# Replacements in a nanobody against a CARDB domain-containing protein

The target was a CARDB domain-containing protein from Bacillota.

Target sequence: MPNLTTGLFENAPVGGVRPSTMVSVNITNDGTTSQDVQIQGFFQSGTTKVLYVLELLVLAPGGVVLRNYFADFDAFEFQFVVSSEAVEVTVWGKDAAGNLTIAHRVVAQEVNPF

Starting nanobody, numbered sequentially: AVQLQASGGGFVQPGGSLRLSCAASGFTVSTYDMGWFRQAPGKEREFVSAIFSIGGATYYADSVKGRFTISRDNSKNTVYLQMNSLRAEDTATYYCAAQEGLKYSWQTLAYWGQGTQVTVSS

Computed backbone of the complex, before any changes:
Amino acid sequence: MPNLTTGLFENAPVGGVRPSTMVSVNITNDGTTSQDVQIQGFFQSGTTKVLYVLELLVLAPGGVVLRNYFADFDAFEFQFVVSSEAVEVTVWGKDAAGNLTIAHRVVAQEVNPF
Amino acid sequence: AVQLQASGGGFVQPGGSLRLSCAASGFTVSTYDMGWFRQAPGKEREFVSAIFSIGGATYYADSVKGRFTISRDNSKNTVYLQMNSLRAEDTATYYCAAQEGLKYSWQTLAYWGQGTQVTVSS
């Protein structure tokens, strides 16, 4: 099953204002069967990532889901374990007023051979 | 009904310490993301610290890192904020808040307690 990631996103304040305080996660099942999605959210603490979001979803064929998560961190990352390539994921930052700020690229996670 | 009761505020000199408490009823604190926020007069409410339902992970605003510690006592259904090395800029009304950690709806509002005043002055 593919693992998807935004990679670690730098979210330090710019001019005293943090770019994003929330993230919006949009997931669609473009397939013809139900699909599983696991959402994992991390924030950076020192030199490590700390898990703060763990959610399991089942999406019906053609299903759509939106999730919003707290993201008022200096850096954060979202990962997704999907049961099929028919599952599409987009991630956007949001500011405190709910305006969309930054589109986060979501790509296949590479696994080191070690 | 969900209720949050913040307490422990007071008047303290710079360099002093206070411990805030947030007693919860109507839910179990370990299943919610719990946070502390503060608001000084004429300013917007700002994030101070959070303890997340997942594994008890904690996070702090840069302005309080190393001075404040958030913790949770599940037997008392209470979240604490230990504030050390207090500064004049920490003067604010402090609020605790709760959000259901595993049932996100972008329309679901955090529950807020009434605030407790912290005043740091020489």

Nothing was measured at the bench: all structures and outcomes were computed.

## L102G

Leu102, in the binder's CDR3 loop, only grazed target Leu54 and Glu55. Judged against the starting design, L102G conferred improved predicted binding, and this candidate became the parent. Gly102 lightly touched target Glu55, Arg67 and Tyr69. Such faint contacts did not explain the gain, though a greasy leucine may have suited this partly charged patch poorly.

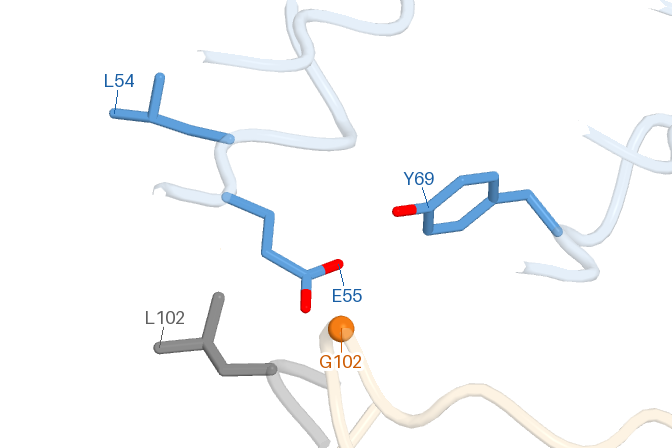
L102G near target Leu54, Glu55 and Tyr69, with the old side chain gray, the new residue orange and the target blue. Each close-up shows one of several predicted models, with close polar atoms joined by dashes; the description keeps to bonds found in a majority of the models.

## Y59F and S105M

In CDR2, Tyr59 rested against target Phe43 and Phe73 and hydrogen-bonded to the backbone of Asp74, while CDR3's Ser105 brushed target Asn68. The predicted effect of Y59F with S105M was strongly unfavorable for binding. No reliable pose emerged. Phenylalanine lacks tyrosine's hydroxyl, which may have mattered, but either replacement could have been responsible.

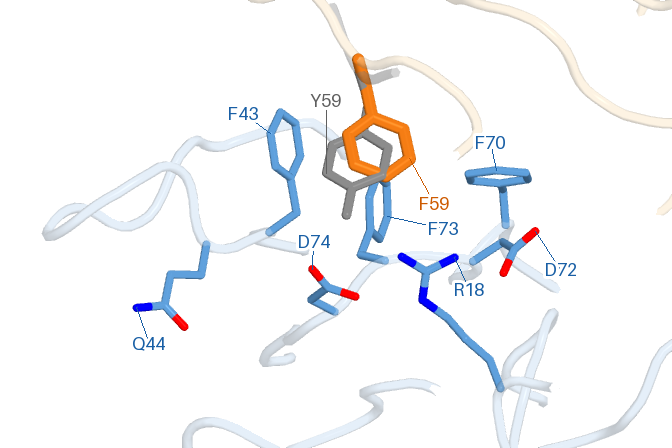
Y59F beside target Phe43, Phe73 and Asp74.

## I54A

Ile54 in CDR2 lay along a hydrophobic target strand, touching Leu51, Tyr52, Val53 and Leu54. I54A had a roughly neutral influence on predicted binding and was not kept. Alanine still reached target Tyr52 and Val53. Elsewhere, binder Phe52 lost contact with target Phe43, and binder Tyr59 lost its hydrogen bond. Apparently neither these interactions nor isoleucine's full bulk was essential.

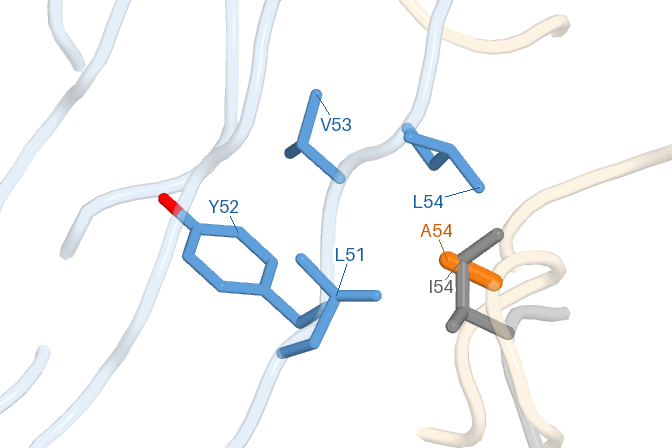
I54A against target Leu51, Tyr52, Val53 and Leu54.

## G102Q and Y104W

In CDR3, Gly102 skimmed target Glu55, Arg67 and Tyr69, and Tyr104 skimmed target Arg67, Asn68 and Tyr69. With G102Q and Y104W, the binder was expected to bind about as tightly, so the parent stayed. Gln102 settled against target Glu55, while Trp104 only grazed target Asn68. Position 102 seemed to have room for a polar side chain, although opposing effects could have cancelled.

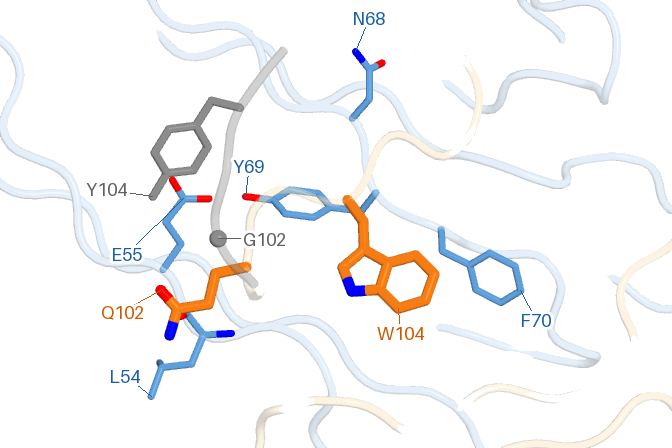
G102Q and Y104W near target Glu55, Asn68 and Tyr69, with the parent overlaid on the new pose.

## Y59K and G102R

Binder Tyr59 leaned on target Phe43 and Phe73, and binder Gly102 sat near target Glu55 and Arg67. Following Y59K and G102R, the complex showed severely impaired binding in the prediction. The binder could not be placed with confidence. Putting a charge against aromatic rings was a plausible cause, but this pair could not separate the two replacements.

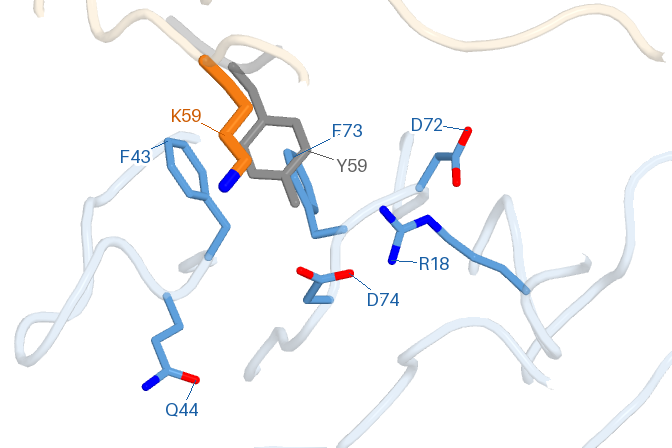
Y59K beside target Arg18, Phe43, Phe73 and Asp74.

## Y59R

This replacement changed only binder Tyr59, the partner of target Phe43, Phe73 and Asp74. Variant Y59R was modelled as a badly compromised binder relative to the parent. It had no dependable pose. Arginine can donate hydrogen bonds, but its flexible, charged side chain probably could not reproduce the fit of a ring against two phenylalanines.

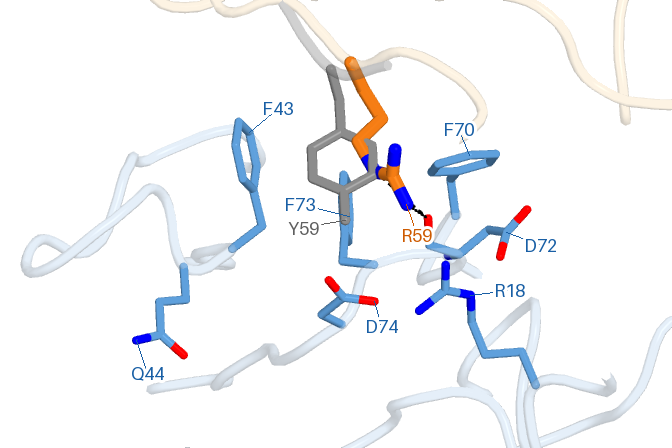
Y59R among target Phe43, Phe70, Phe73 and Asp74.

## Y59K

Here lysine alone replaced the binder's Tyr59 ring beside target Phe43 and Phe73. Compared with the parent, Y59K conferred greatly diminished predicted binding. Again no pose could be trusted. Y59K was therefore enough to cause a large loss without G102R, supporting the idea that this site preferred an uncharged ring.

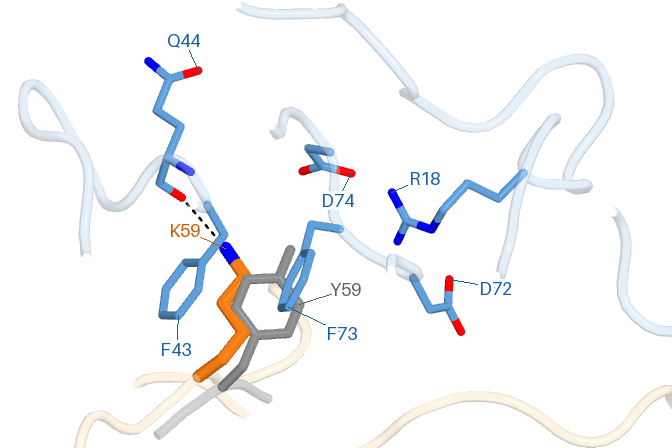
Y59K with target Phe43, Gln44, Phe73 and Asp74.

## K103G and T108G

In CDR3, Lys103 made glancing contact with target Arg67 and Asn68, while Thr108 had no consistent partner. The computed effect of K103G with T108G was strongly favorable, and this candidate became the parent.

Gly103 formed a backbone-to-backbone hydrogen bond with target Phe70, and binder Tyr104 now pressed against target Tyr69. Gly108 still had no steady contact. Glycine's flexibility may have let the loop lie along the target strand, and removing a positive charge near target Arg67 may have helped. Neither replacement was tested alone.

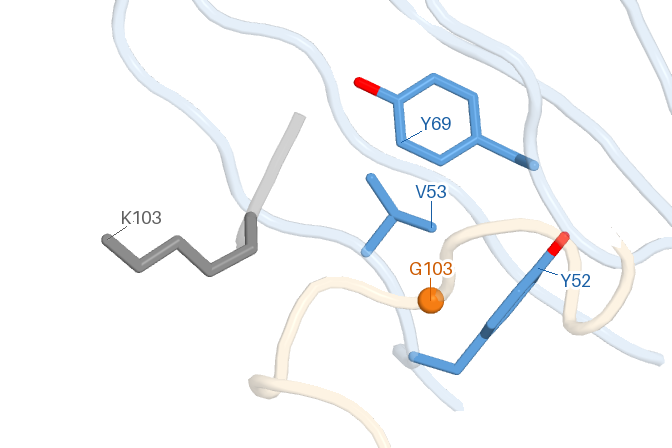
K103G near target Tyr52, Val53 and Tyr69, with the previous parent overlaid on the new pose.

## W106Y and Q107P

In the new parent's CDR3, Trp106 lay against target Phe70, while Gln107 contacted target Met22 and hydrogen-bonded to the backbone of Ala96. Together, W106Y and Q107P strongly disfavored predicted binding.

Tyr106 only brushed target Met22 and Asn68, although Pro107 kept the Met22 contact. Binder Gly103 lost its backbone bond, and binder Ser105 came away from target Met22. The smaller ring, proline's constrained backbone, or both may have unseated the loop.

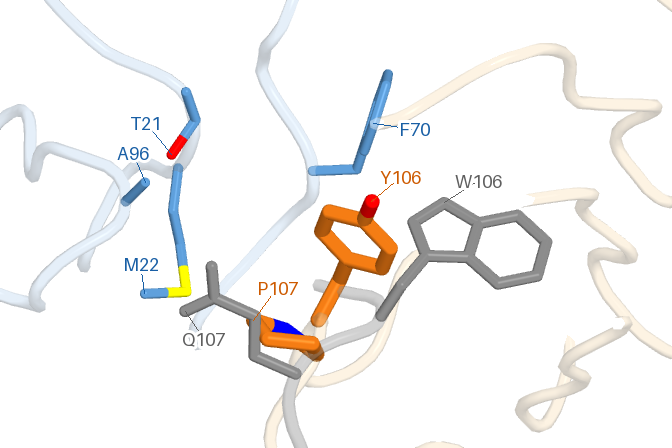
W106Y and Q107P near target Thr21, Met22, Phe70 and Ala96.

## G103I and Y104L

Binder Gly103 bonded to the backbone of target Phe70. Its neighbor Tyr104 nestled against target Glu55, Arg67 and Tyr69, hydrogen-bonding to the glutamate. With G103I and Y104L, the binder was expected to bind far less tightly than the parent.

Ile103 now touched target Glu55, and Leu104 took over the Phe70 bond, suggesting that the loop had slipped by one residue. Binder Ser105 and Gln107 also lost their hydrogen bonds to the target backbone.

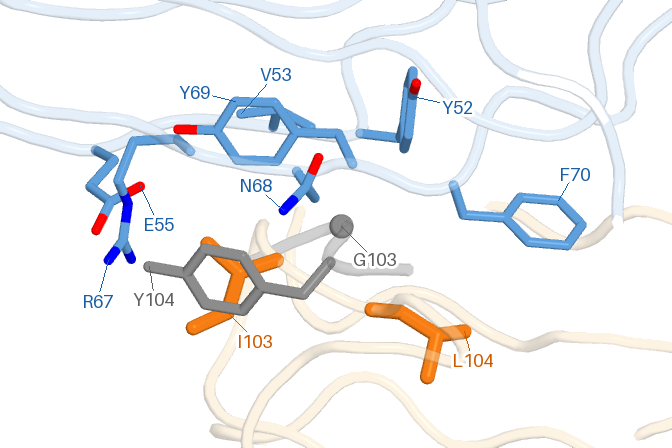
G103I and Y104L near target Glu55, Arg67, Tyr69 and Phe70.

## G55R and W106Y

Gly55 in CDR2 had no lasting target contact, whereas binder Trp106 rested on target Phe70. Following G55R and W106Y, the modelled complex showed much poorer binding. In a different pose, Arg55 formed a salt bridge with target Asp36, and Tyr106 met target Tyr52 through packing and a backbone bond. These contacts apparently could not make up for the original arrangement. W106Y was now a suspect, but had not been isolated.

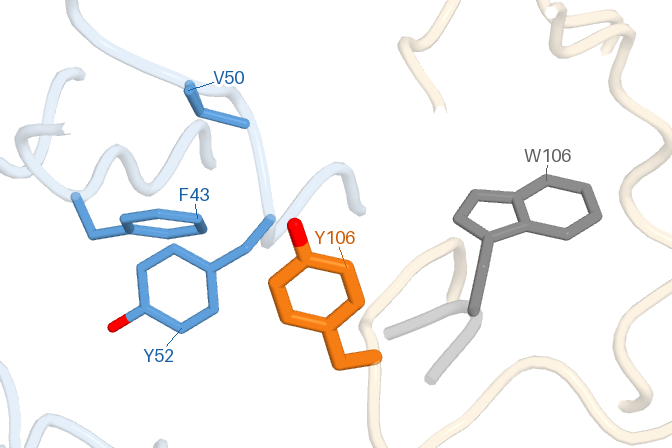
W106Y near target Phe43, Val50 and Tyr52, with the parent overlaid on the new pose.

## L109F

Leu109 in CDR3 made no regular contact with the target. Variant L109F behaved in the prediction as a much weaker binder than the parent. The pose shifted as Phe109 reached target Phe70. Binder Tyr104 gained target Leu66 but lost Glu55, and binder Gly103 lost its backbone bond. The new ring probably made its contact at the cost of displacing the loop.

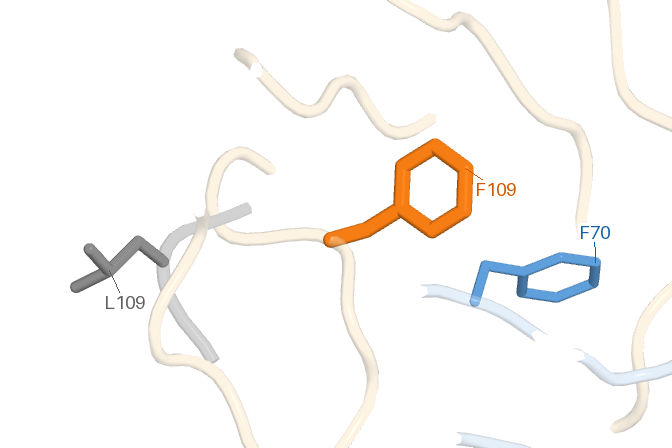
L109F beside target Phe70, with the parent overlaid on the new pose.

## A57S and S105L

Ala57 in CDR2 touched target Phe43. Binder Ser105 sat against target Met22 and Asn68, sharing a backbone hydrogen bond with the latter. Judged against the parent, A57S with S105L conferred sharply diminished predicted binding.

The binder adopted another pose, with Ser57 grazing target Leu56 and Leu105 lying on target Leu51, Tyr52 and Leu54. A hydroxyl beside Phe43 may have been unwelcome, or leucine may have favored that other hydrophobic patch.

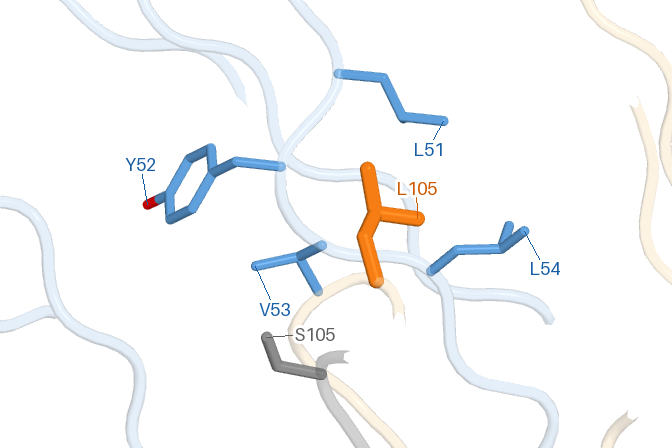
S105L against target Leu51, Tyr52 and Leu54, with the parent overlaid on the new pose.

## S105Y

This candidate changed only binder Ser105, next to target Met22 and Asn68. The predicted effect of S105Y was about neutral, and the parent was retained. Tyr105 kept the backbone bond and spread across target Thr21, Met22, Asn68, Tyr69 and Phe70, but binder Gln107 lost its bond to target Ala96. The position evidently had room for a ring, with gain and loss perhaps balancing.

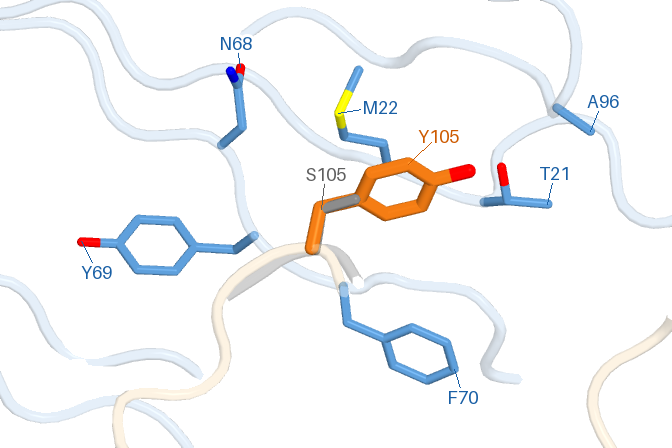
S105Y among target Thr21, Met22, Asn68, Tyr69, Phe70 and Ala96.

## I54E and T58D

In CDR2, Ile54 covered the target strand from Leu51 to Leu54, and Thr58 just reached target Phe43. I54E with T58D heavily disfavored computed binding. No convincing pose was found. Burying carboxylates against hydrophobic surface is costly because they must shed water, which could explain the loss, though each replacement's share was unknown.

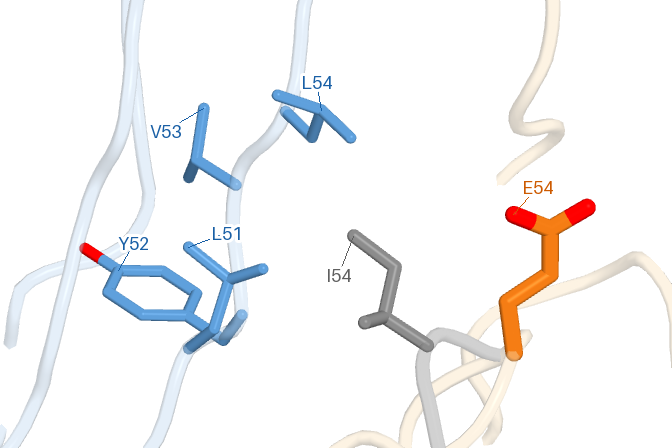
I54E near target Leu51, Tyr52, Val53 and Leu54, with the candidate overlaid on the parent's pose.

## Y59L and W106V

Binder Tyr59 engaged target Phe43, Phe73 and Asp74, and binder Trp106 engaged target Phe70. With Y59L and W106V, the binder was expected to bind far less tightly. Its placement was too uncertain to assign contacts. Both new side chains were hydrophobic, suggesting that at least one site also needed ring shape, reach or hydrogen bonding.

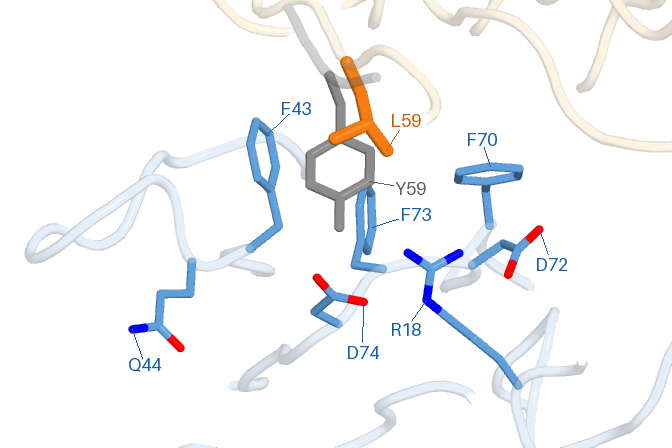
Y59L beside target Phe43, Phe70, Phe73 and Asp74.

## L102G, K103G and T108G together

The best design carried these three replacements and ranked far above the start, with a moderately confident predicted interface.

Final sequence: AVQLQASGGGFVQPGGSLRLSCAASGFTVSTYDMGWFRQAPGKEREFVSAIFSIGGATYYADSVKGRFTISRDNSKNTVYLQMNSLRAEDTATYYCAAQEGGGYSWQGLAYWGQGTQVTVSS

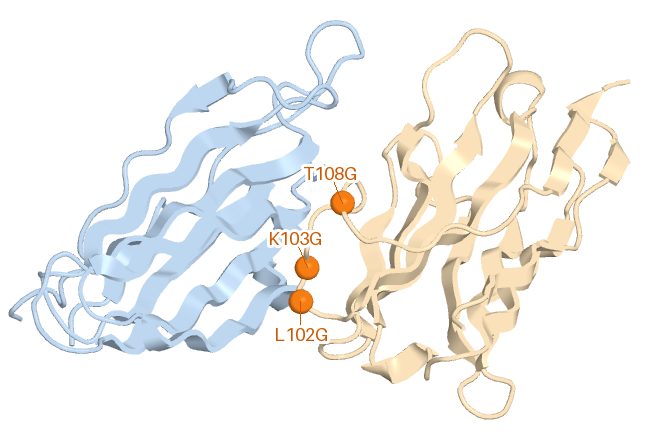
The final complex, with the target pale blue, the binder pale orange and L102G, K103G and T108G marked by orange spheres.

## What this target wanted from a binder

The predictions favored aromatic binder residues over the target's aromatic surface: Phe47 and Trp106 on target Phe70, Phe52 among target Phe43, Tyr52, Phe70 and Phe73, and Tyr59 on target Phe43 and Phe73. Of these, only Tyr59 was tested alone, and every candidate replacing it fared far worse. Nonpolar Ile54 and Ala57 completed this face of the binder, with alanine also tolerated at 54.

In CDR3, the predictions favored glycine at 102 and the glycine pair at 103 and 108. Binder Gly103 and Ser105 paired with the backbone of target Phe70 and Asn68, while binder Tyr104 and Gln107 hydrogen-bonded to target Glu55 and Ala96. Position 105 accepted serine or tyrosine.

The predictions argued against positive charge at binder position 59 and phenylalanine at 109. On the weaker evidence of paired replacements, they also disfavored acids at 54 and 58, aliphatic residues at 103 and 104, and smaller side chains at 106. New contacts did not pay when they moved the binder off its backbone pairing with the target.